# Mutating a nanobody against a bacterial Sel1 repeat protein

The target, a bacterial Sel1 repeat family protein: MNFEEFKTSLSLQRPPENISAYLKALWFAGKDDWESSHHTAQDIHDKSGSWIHAYLHREEGDTFNANYWYNKAARRMPGYSVQQEWEEIVKELLDTGC

The starting nanobody: QVQLQESGGGLVQAGGSLRLSCAASGYTSSIDIMAWYRQAPGKEREFVAAISRRRAAVYADSVKGRFTISRDNAKNTVYLQMNSLKPEDTAVYYCAAALPGYKLKFDYWGQGTQVTVSS

The two are predicted to dock like this:
């Protein structure tokens, strides 16, 4: 699955069945479903899960919690838009086969 | 502003075919995803198919293998080829368009075209 296919899949009512939990979290975020996205991401206990978690708190405007999770991901909060960060996370996950 | 105009609906017997068209006008260079939805009497509107500017397509399970979505970017037109039609496909078919953006949102909708499949 490439980025264009992933983005087009946001037209569906449910996430594609054959994608990772990481990509499911980003799929729900792309659907404007913060609760489902956060629920999916909070069970992922690695650096990629922490990055998604950080993004979600940044997107909702919770800078304090966002920075906690960026630190867990060994990253800094980006200076670019939340939309650009969503695209970056998705592309990174697709490139690594996650 | 984007305006969408559907055409190609009509009456067809079960097992037949129809091809729907949706022509976009206005600020069409900004359109990213175009989609078809349908609504049968007494039912909620449901997703049928979508296609990106680069022709990545997705389909609802109920139409996979029977319907094909395509687009002509030069004409700003999306098509829905509907084969092996069933009475259950009877609905008003709506074209929708989304701009590139943060989260997928279909802000533009056509007026709809009726498809009736008789047994």
């Amino acid at each position: 699955m490439n980025f264009e296919e992933f983005k087009t899949s946001l037209s569906l009512q449910r996430p594609p069945e054959n994608i990772s939990a990481y990509l499911k979290a980003l799929w729900f975020a792309g659907k404007d479903d913060w609760e489902s996205s956060h629920h999916t991401a909070q069970d992922i206990h690695d650096k990629s899960g922490s990055w998604i978690h950080a993004y979600l708190h940044r997107e909702e405007g919770d800078t304090f919690n966002a920075n906690y999770w960026y630190n867990k991901a060994a990253r800094r909060m980006p200076g670019y838009s939340v939309q650009q960060e969503w695209e970056e996370i998705v592309k990174e996950l697709l490139d690594t086969g996650c | 502003q984007v305006q969408l105009q559907e055409s190609g609906g009509g009456l067809v017997q079960a097992g037949g075919s129809l091809r729907l068209s949706c022509a976009a006008s206005g600020y069409t260079s900004s359109i990213d995803i175009m989609a078809w939805y349908r609504q049968a009497p007494g039912k909620e509107r449901e997703f049928v198919a979508a296609i990106s500017r680069r022709r990545a397509a997705v389909y609802a399970d109920s139409v996979k293998g029977r319907f094909t979505i395509s687009r002509d970017n030069a004409k700003n037109t999306v098509y829905l080829q509907m084969n092996s039609l069933k009475p259950e496909d009877t609905a008003v078919y709506y074209c929708a368009a989304a701009l590139p953006g943060y989260k997928l949102k279909f802000d533009y909708w056509g007026q709809g075209t009726q498809v009736t499949v008789s047994s």

Numbering is sequential along each chain and follows no antibody scheme. Target residues are always labelled as such; all others belong to the nanobody.

The site was mostly helical. At the start, CDR2 residues R54, A56 and V58 lay along target E4, E5, T8 and L12, and framework F47 rested on target S11 and L12. The nanobody's D32, in CDR1, paired with target K7 but sat near the like-charged target E4. In CDR3, Y102 met target E59, V82 and Q83, K103 reached target D32 and E59, and L104 lay against target L10 and S11.

All structures and outcomes here were computed, not measured experimentally. Each variant was made from and compared with the incumbent, the best design so far.

## K103T

Replacing K103 with threonine greatly reduced predicted binding. The lysine had formed salt bridges with target D32 and E59 and touched target G30, whereas the variant could not be placed reliably. Short, neutral threonine probably lacked both the reach and the charge for this acidic patch.

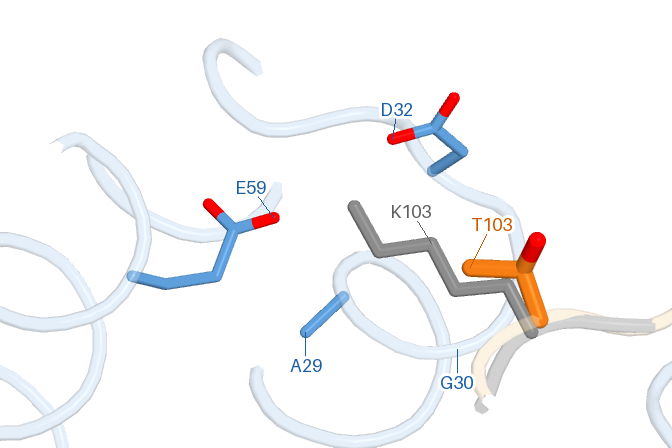
K103T near target A29, G30, D32 and E59, with the old side chain gray, the new one orange and target residues blue. In every panel, a dashed line is a polar contact in that particular model; the discussion ignores those that don't recur across predictions.

## L104S

L104S scored below the incumbent. Leucine had packed against target L10 and S11, with a backbone hydrogen bond to target G30. Serine touched target L10 and K31 but lost that bond, suggesting that leucine's nonpolar bulk helped seat the backbone.

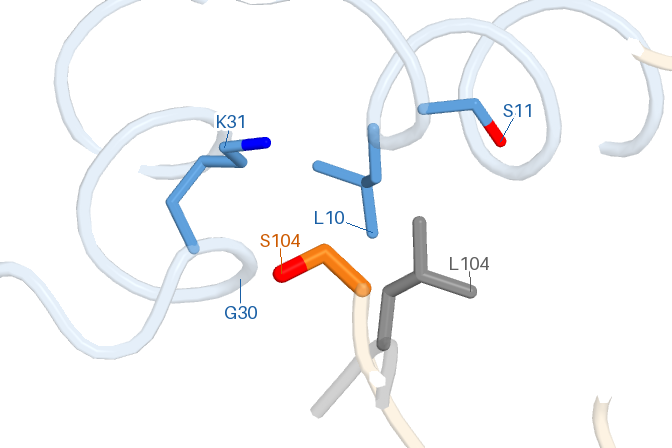
L104S beside target L10, S11, G30 and K31.

## S52L

S52L, in CDR2, brought a large predicted loss. Serine had only grazed target E4 and T8, yet leucine left no dependable binding geometry. A residue with little contact may still occupy a space too tight for anything larger.

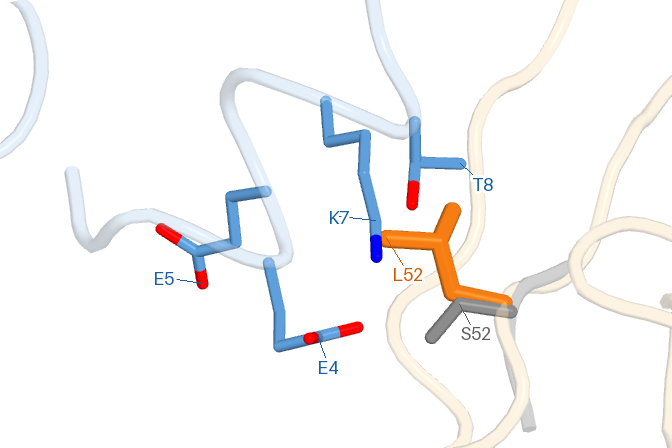
S52L laid onto the earlier design's pose, near target E4, E5, K7 and T8.

## R54L

R54L improved predicted binding and became the incumbent. Both side chains packed against target E4, and arginine had formed no salt bridge there despite its opposite charge. Leucine may have covered the glutamate's nonpolar stem more comfortably, but the contacts did not explain the gain.

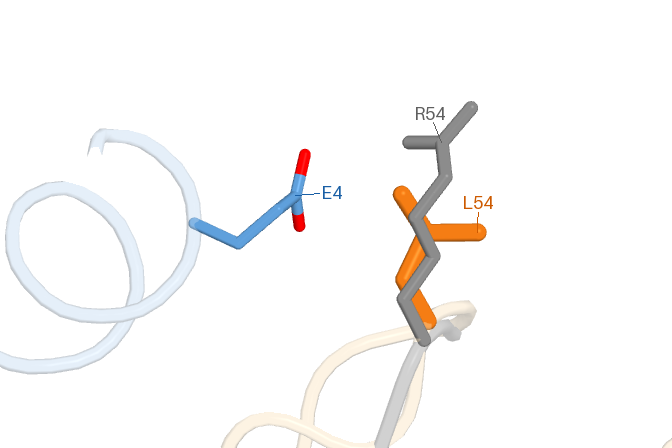
R54L beside target E4.

## L54R+P100R

Together, L54R+P100R were predicted to destabilize the complex. Position 54 stayed against target E4, while neither proline nor arginine at CDR3 position 100 made lasting contact. Undoing R54L could account for the loss, so the effect of P100R remained unknown.

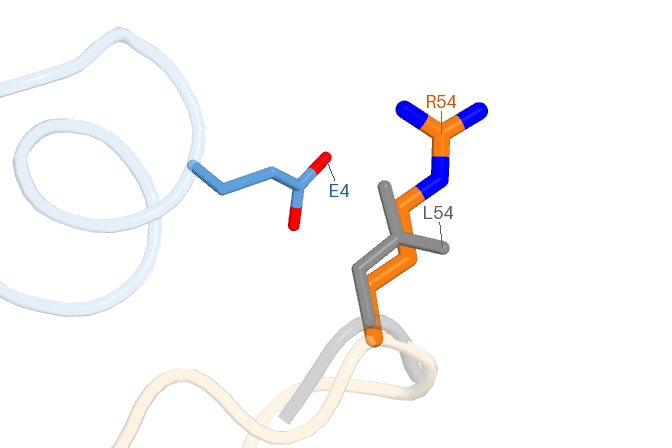
L54R beside target E4.

## L54K

With L54K, predicted binding was essentially unchanged, and leucine was kept. Lysine also lay against target E4. Since it roughly matched leucine, positive charge alone was unlikely to have been arginine's drawback.

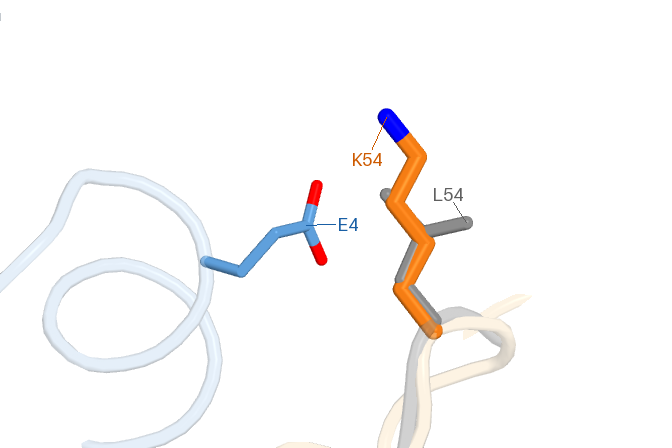
L54K beside target E4.

## S52F

S52F was expected to reduce affinity. In the incumbent, serine now hydrogen-bonded to target E4. With phenylalanine the nanobody sat differently, the new residue touching target M1, E5, T8, S9 and L12. The ring probably did not fit the original arrangement, and broader contact did not compensate.

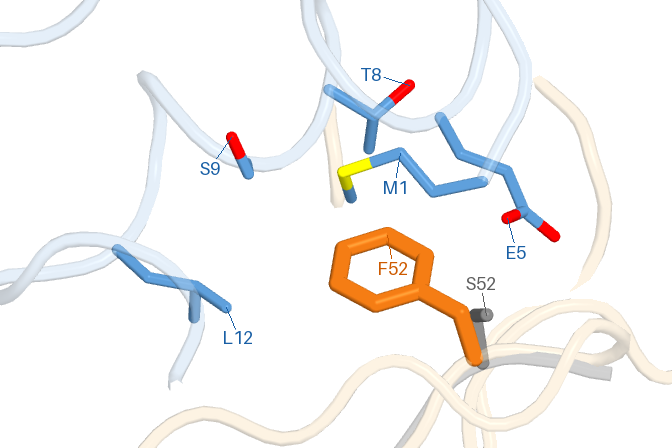
S52F with the old binder laid onto the new pose, near target M1, E5, T8, S9 and L12.

## A50H+Y59W

The CDR2 pair A50H+Y59W scored far below the incumbent. A50 had brushed target T8 and S11, and Y59 had brushed target L12; the variant had no trustworthy placement. Crowding by the larger side chains was plausible, but neither mutation could be singled out.

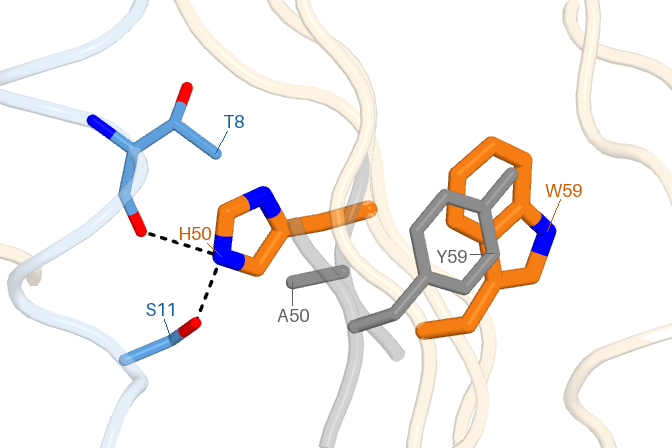
A50H+Y59W with target T8 and S11.

## A56V+G101F

A56V+G101F gave a predicted gain, and both joined L54 in the incumbent. Valine kept alanine's contacts with target E4 and E5 and added target T8. Phenylalanine packed against target Q83, which glycine had scarcely reached. Elsewhere, S52 gained packing against target E4, and F47 left target L12. Added nonpolar surface probably helped, though each mutation's share was unresolved.

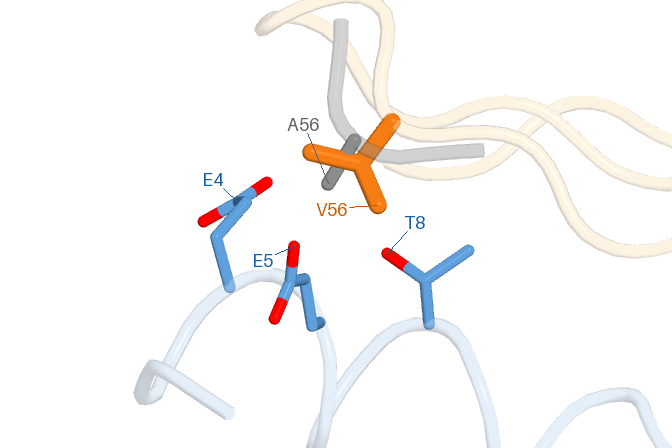
A56V beside target E4, E5 and T8.

## Y59I+L104I

Predicted binding fell with Y59I+L104I. I104 retained target L10 and the backbone bond to target G30 but lost target S11, while position 59 lost its faint contact with target L12. V56 also left target T8, although F47 regained target L12. Isoleucine branches nearer the backbone than leucine and may have fitted position 104 less well, but either mutation could have been responsible.

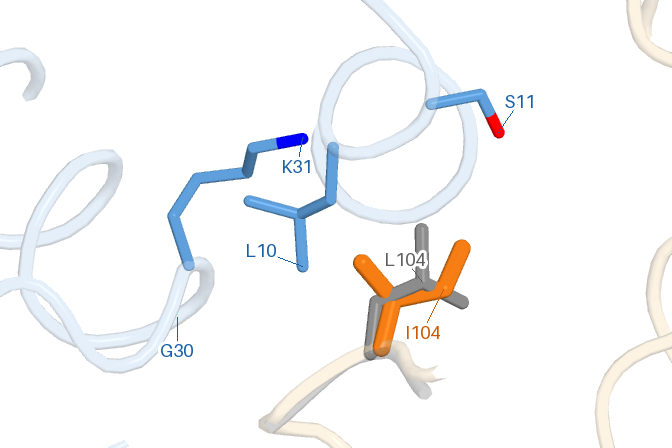
L104I beside target L10, S11, G30 and K31.

## V56A+A98T

V56A+A98T produced a predicted loss. Alanine gave up target T8, and CDR3 position 98 made no steady contact before or after. S52 stopped packing against target E4, as did L104 against target S11. New contacts of F47, V58 and K103 with target L12, S9 and A29, respectively, did not compensate. This was consistent with a preference for valine at 56, though A98T confounded the comparison.

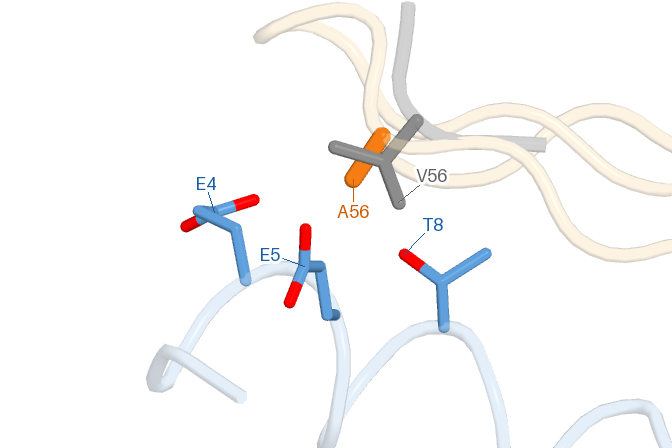
V56A beside target E4, E5 and T8.

## D32G+L104E

D32G+L104E was predicted to destabilize the complex severely, and no reliable pose emerged. Glycine removed the carboxylate that had paired with target K7. Glutamate put a negative charge where leucine had lain against target L10 and S11, not far from the acidic target D32. Either change could have been costly.

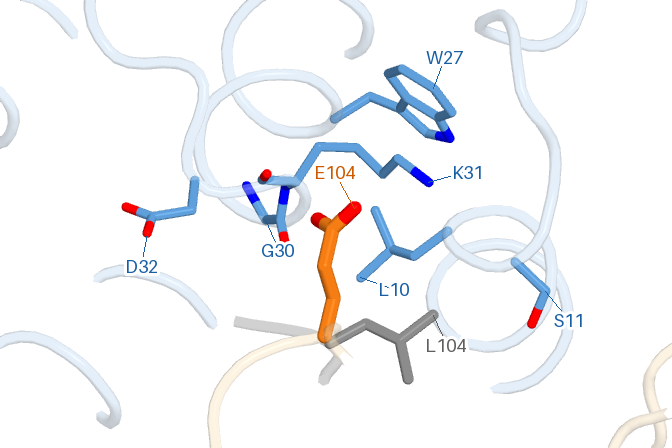
L104E laid onto the earlier design's pose, near target L10, S11, W27, G30, K31 and D32.

## F106Y

F106Y, in CDR3, reduced predicted binding. Phenylalanine had only skimmed target S11, whereas tyrosine hydrogen-bonded to it. The contacts alone did not explain the loss; perhaps the new bond failed to repay the cost of stripping water from the hydroxyl.

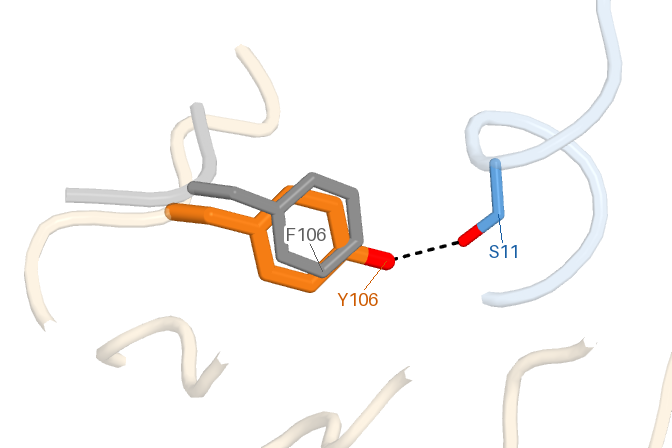
F106Y beside target S11.

## S52N

S52N scored below the incumbent. Asparagine kept the hydrogen bond to target E4 and added one to target T8, but no longer packed against the glutamate. Meanwhile, the nanobody's D32 lost its salt bridge with target K7, along with its closeness to target E4, and V56 lost target T8. Like leucine and phenylalanine, asparagine may have been too large here.

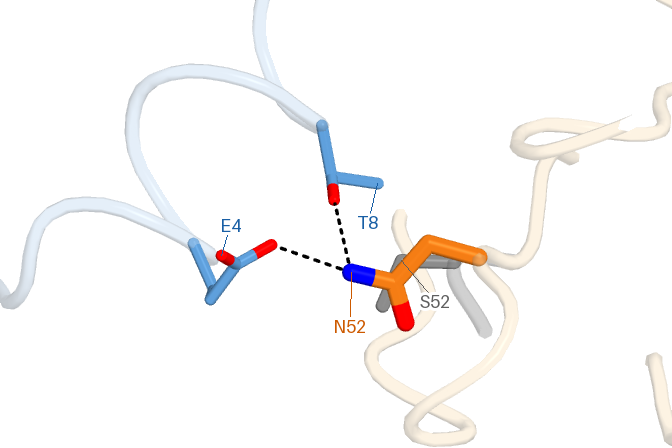
S52N beside target E4 and T8.

## Y59E+Y102L

Y59E+Y102L was expected to lower affinity. Y102 by now rested on target Q83 and W86, and leucine did likewise. Position 59 still grazed target L12, which F47 regained. These similar contacts left the loss unexplained, with either missing aromatic ring or the added charge as possible causes.

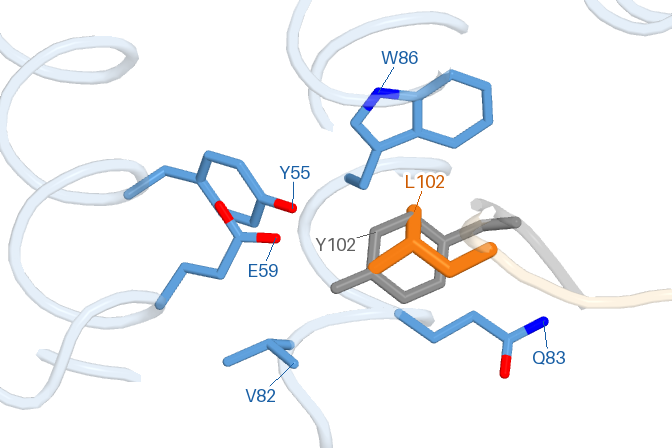
Y102L near target Y55, E59, V82, Q83 and W86.

## V58L

V58L scored about level with the incumbent, so valine stayed. Leucine kept target T8 and L12 and added target S9. Framework Y37 hydrogen-bonded to the backbone of target S11, F47 reached target L12, and F101 reached target F3. However, V56 lost target T8 and L104 lost target S11, so the changes apparently cancelled out.

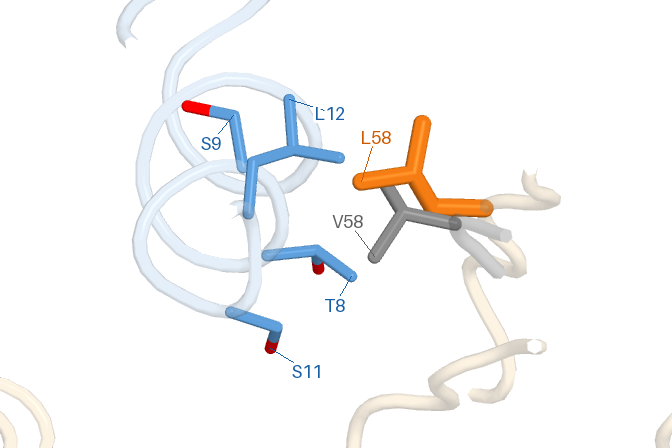
V58L beside target T8, S9, S11 and L12.

## P100G

P100G greatly improved predicted binding and became the incumbent. Proline's backbone had hydrogen-bonded to target Q83, whereas glycine made no lasting contact, and S52 also lost its packing against target E4. Neighbouring F101, however, gained target F3, K7 and L10. Exchanging rigid proline for flexible glycine probably let the loop settle the ring onto this largely nonpolar surface.

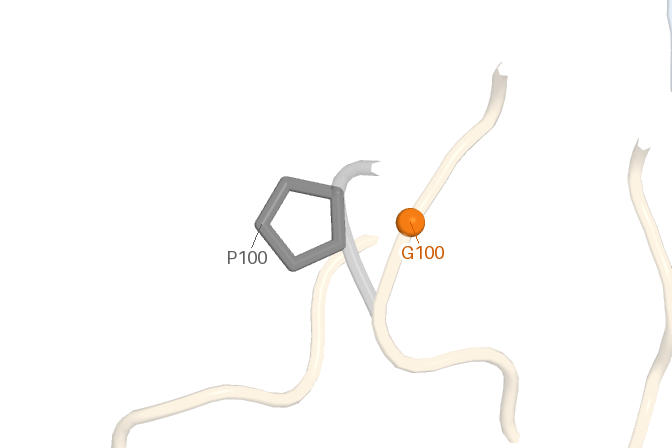
P100G, with no target residue close enough to be drawn.

## R54L+A56V+P100G+G101F

The best design overall: QVQLQESGGGLVQAGGSLRLSCAASGYTSSIDIMAWYRQAPGKEREFVAAISRLRVAVYADSVKGRFTISRDNAKNTVYLQMNSLKPEDTAVYYCAAALGFYKLKFDYWGQGTQVTVSS

It scored far above the start, with a confidently modelled interface. F101 nestled among target F3, K7, L10, W86 and E87. Y102 hydrogen-bonded to target Y55 and lay against target Q83 and W86. K103 kept its salt bridges, and both K103 and L104 formed backbone hydrogen bonds with target G30.

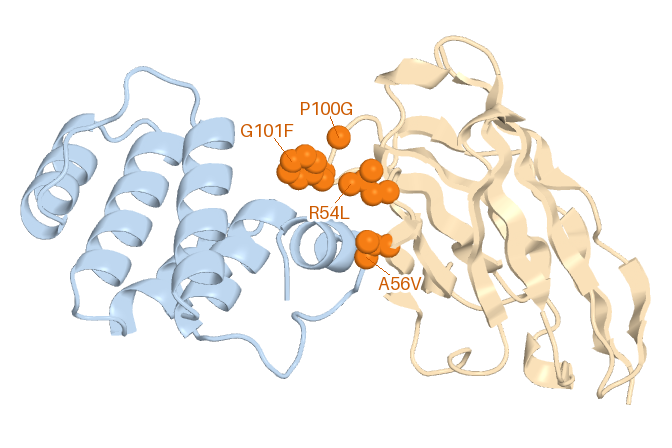
The final complex, with the target pale blue, the nanobody pale orange and side chains that differ from the start as orange spheres.

## What this target wants from a binder

In CDR3, the predictions favored flexible glycine at 100 beside an aromatic residue at 101, a long positive side chain at 103 for target D32 and E59, and leucine at 104 against target L10 and S11. Tyrosine at 102 and aspartate at CDR1 position 32 also carried contacts, although neither was mutated alone.

In CDR2, they favored small, polar serine at 52 for target E4, leucine or lysine over arginine at 54, probably valine at 56, and valine or leucine at 58 for target T8 and L12.

They argued against enlarging 52, enlarging 50 and 59 together, placing a short neutral residue at 103, making 104 polar, or adding a hydroxyl at 106. An extra hydrogen bond did not by itself improve predicted binding.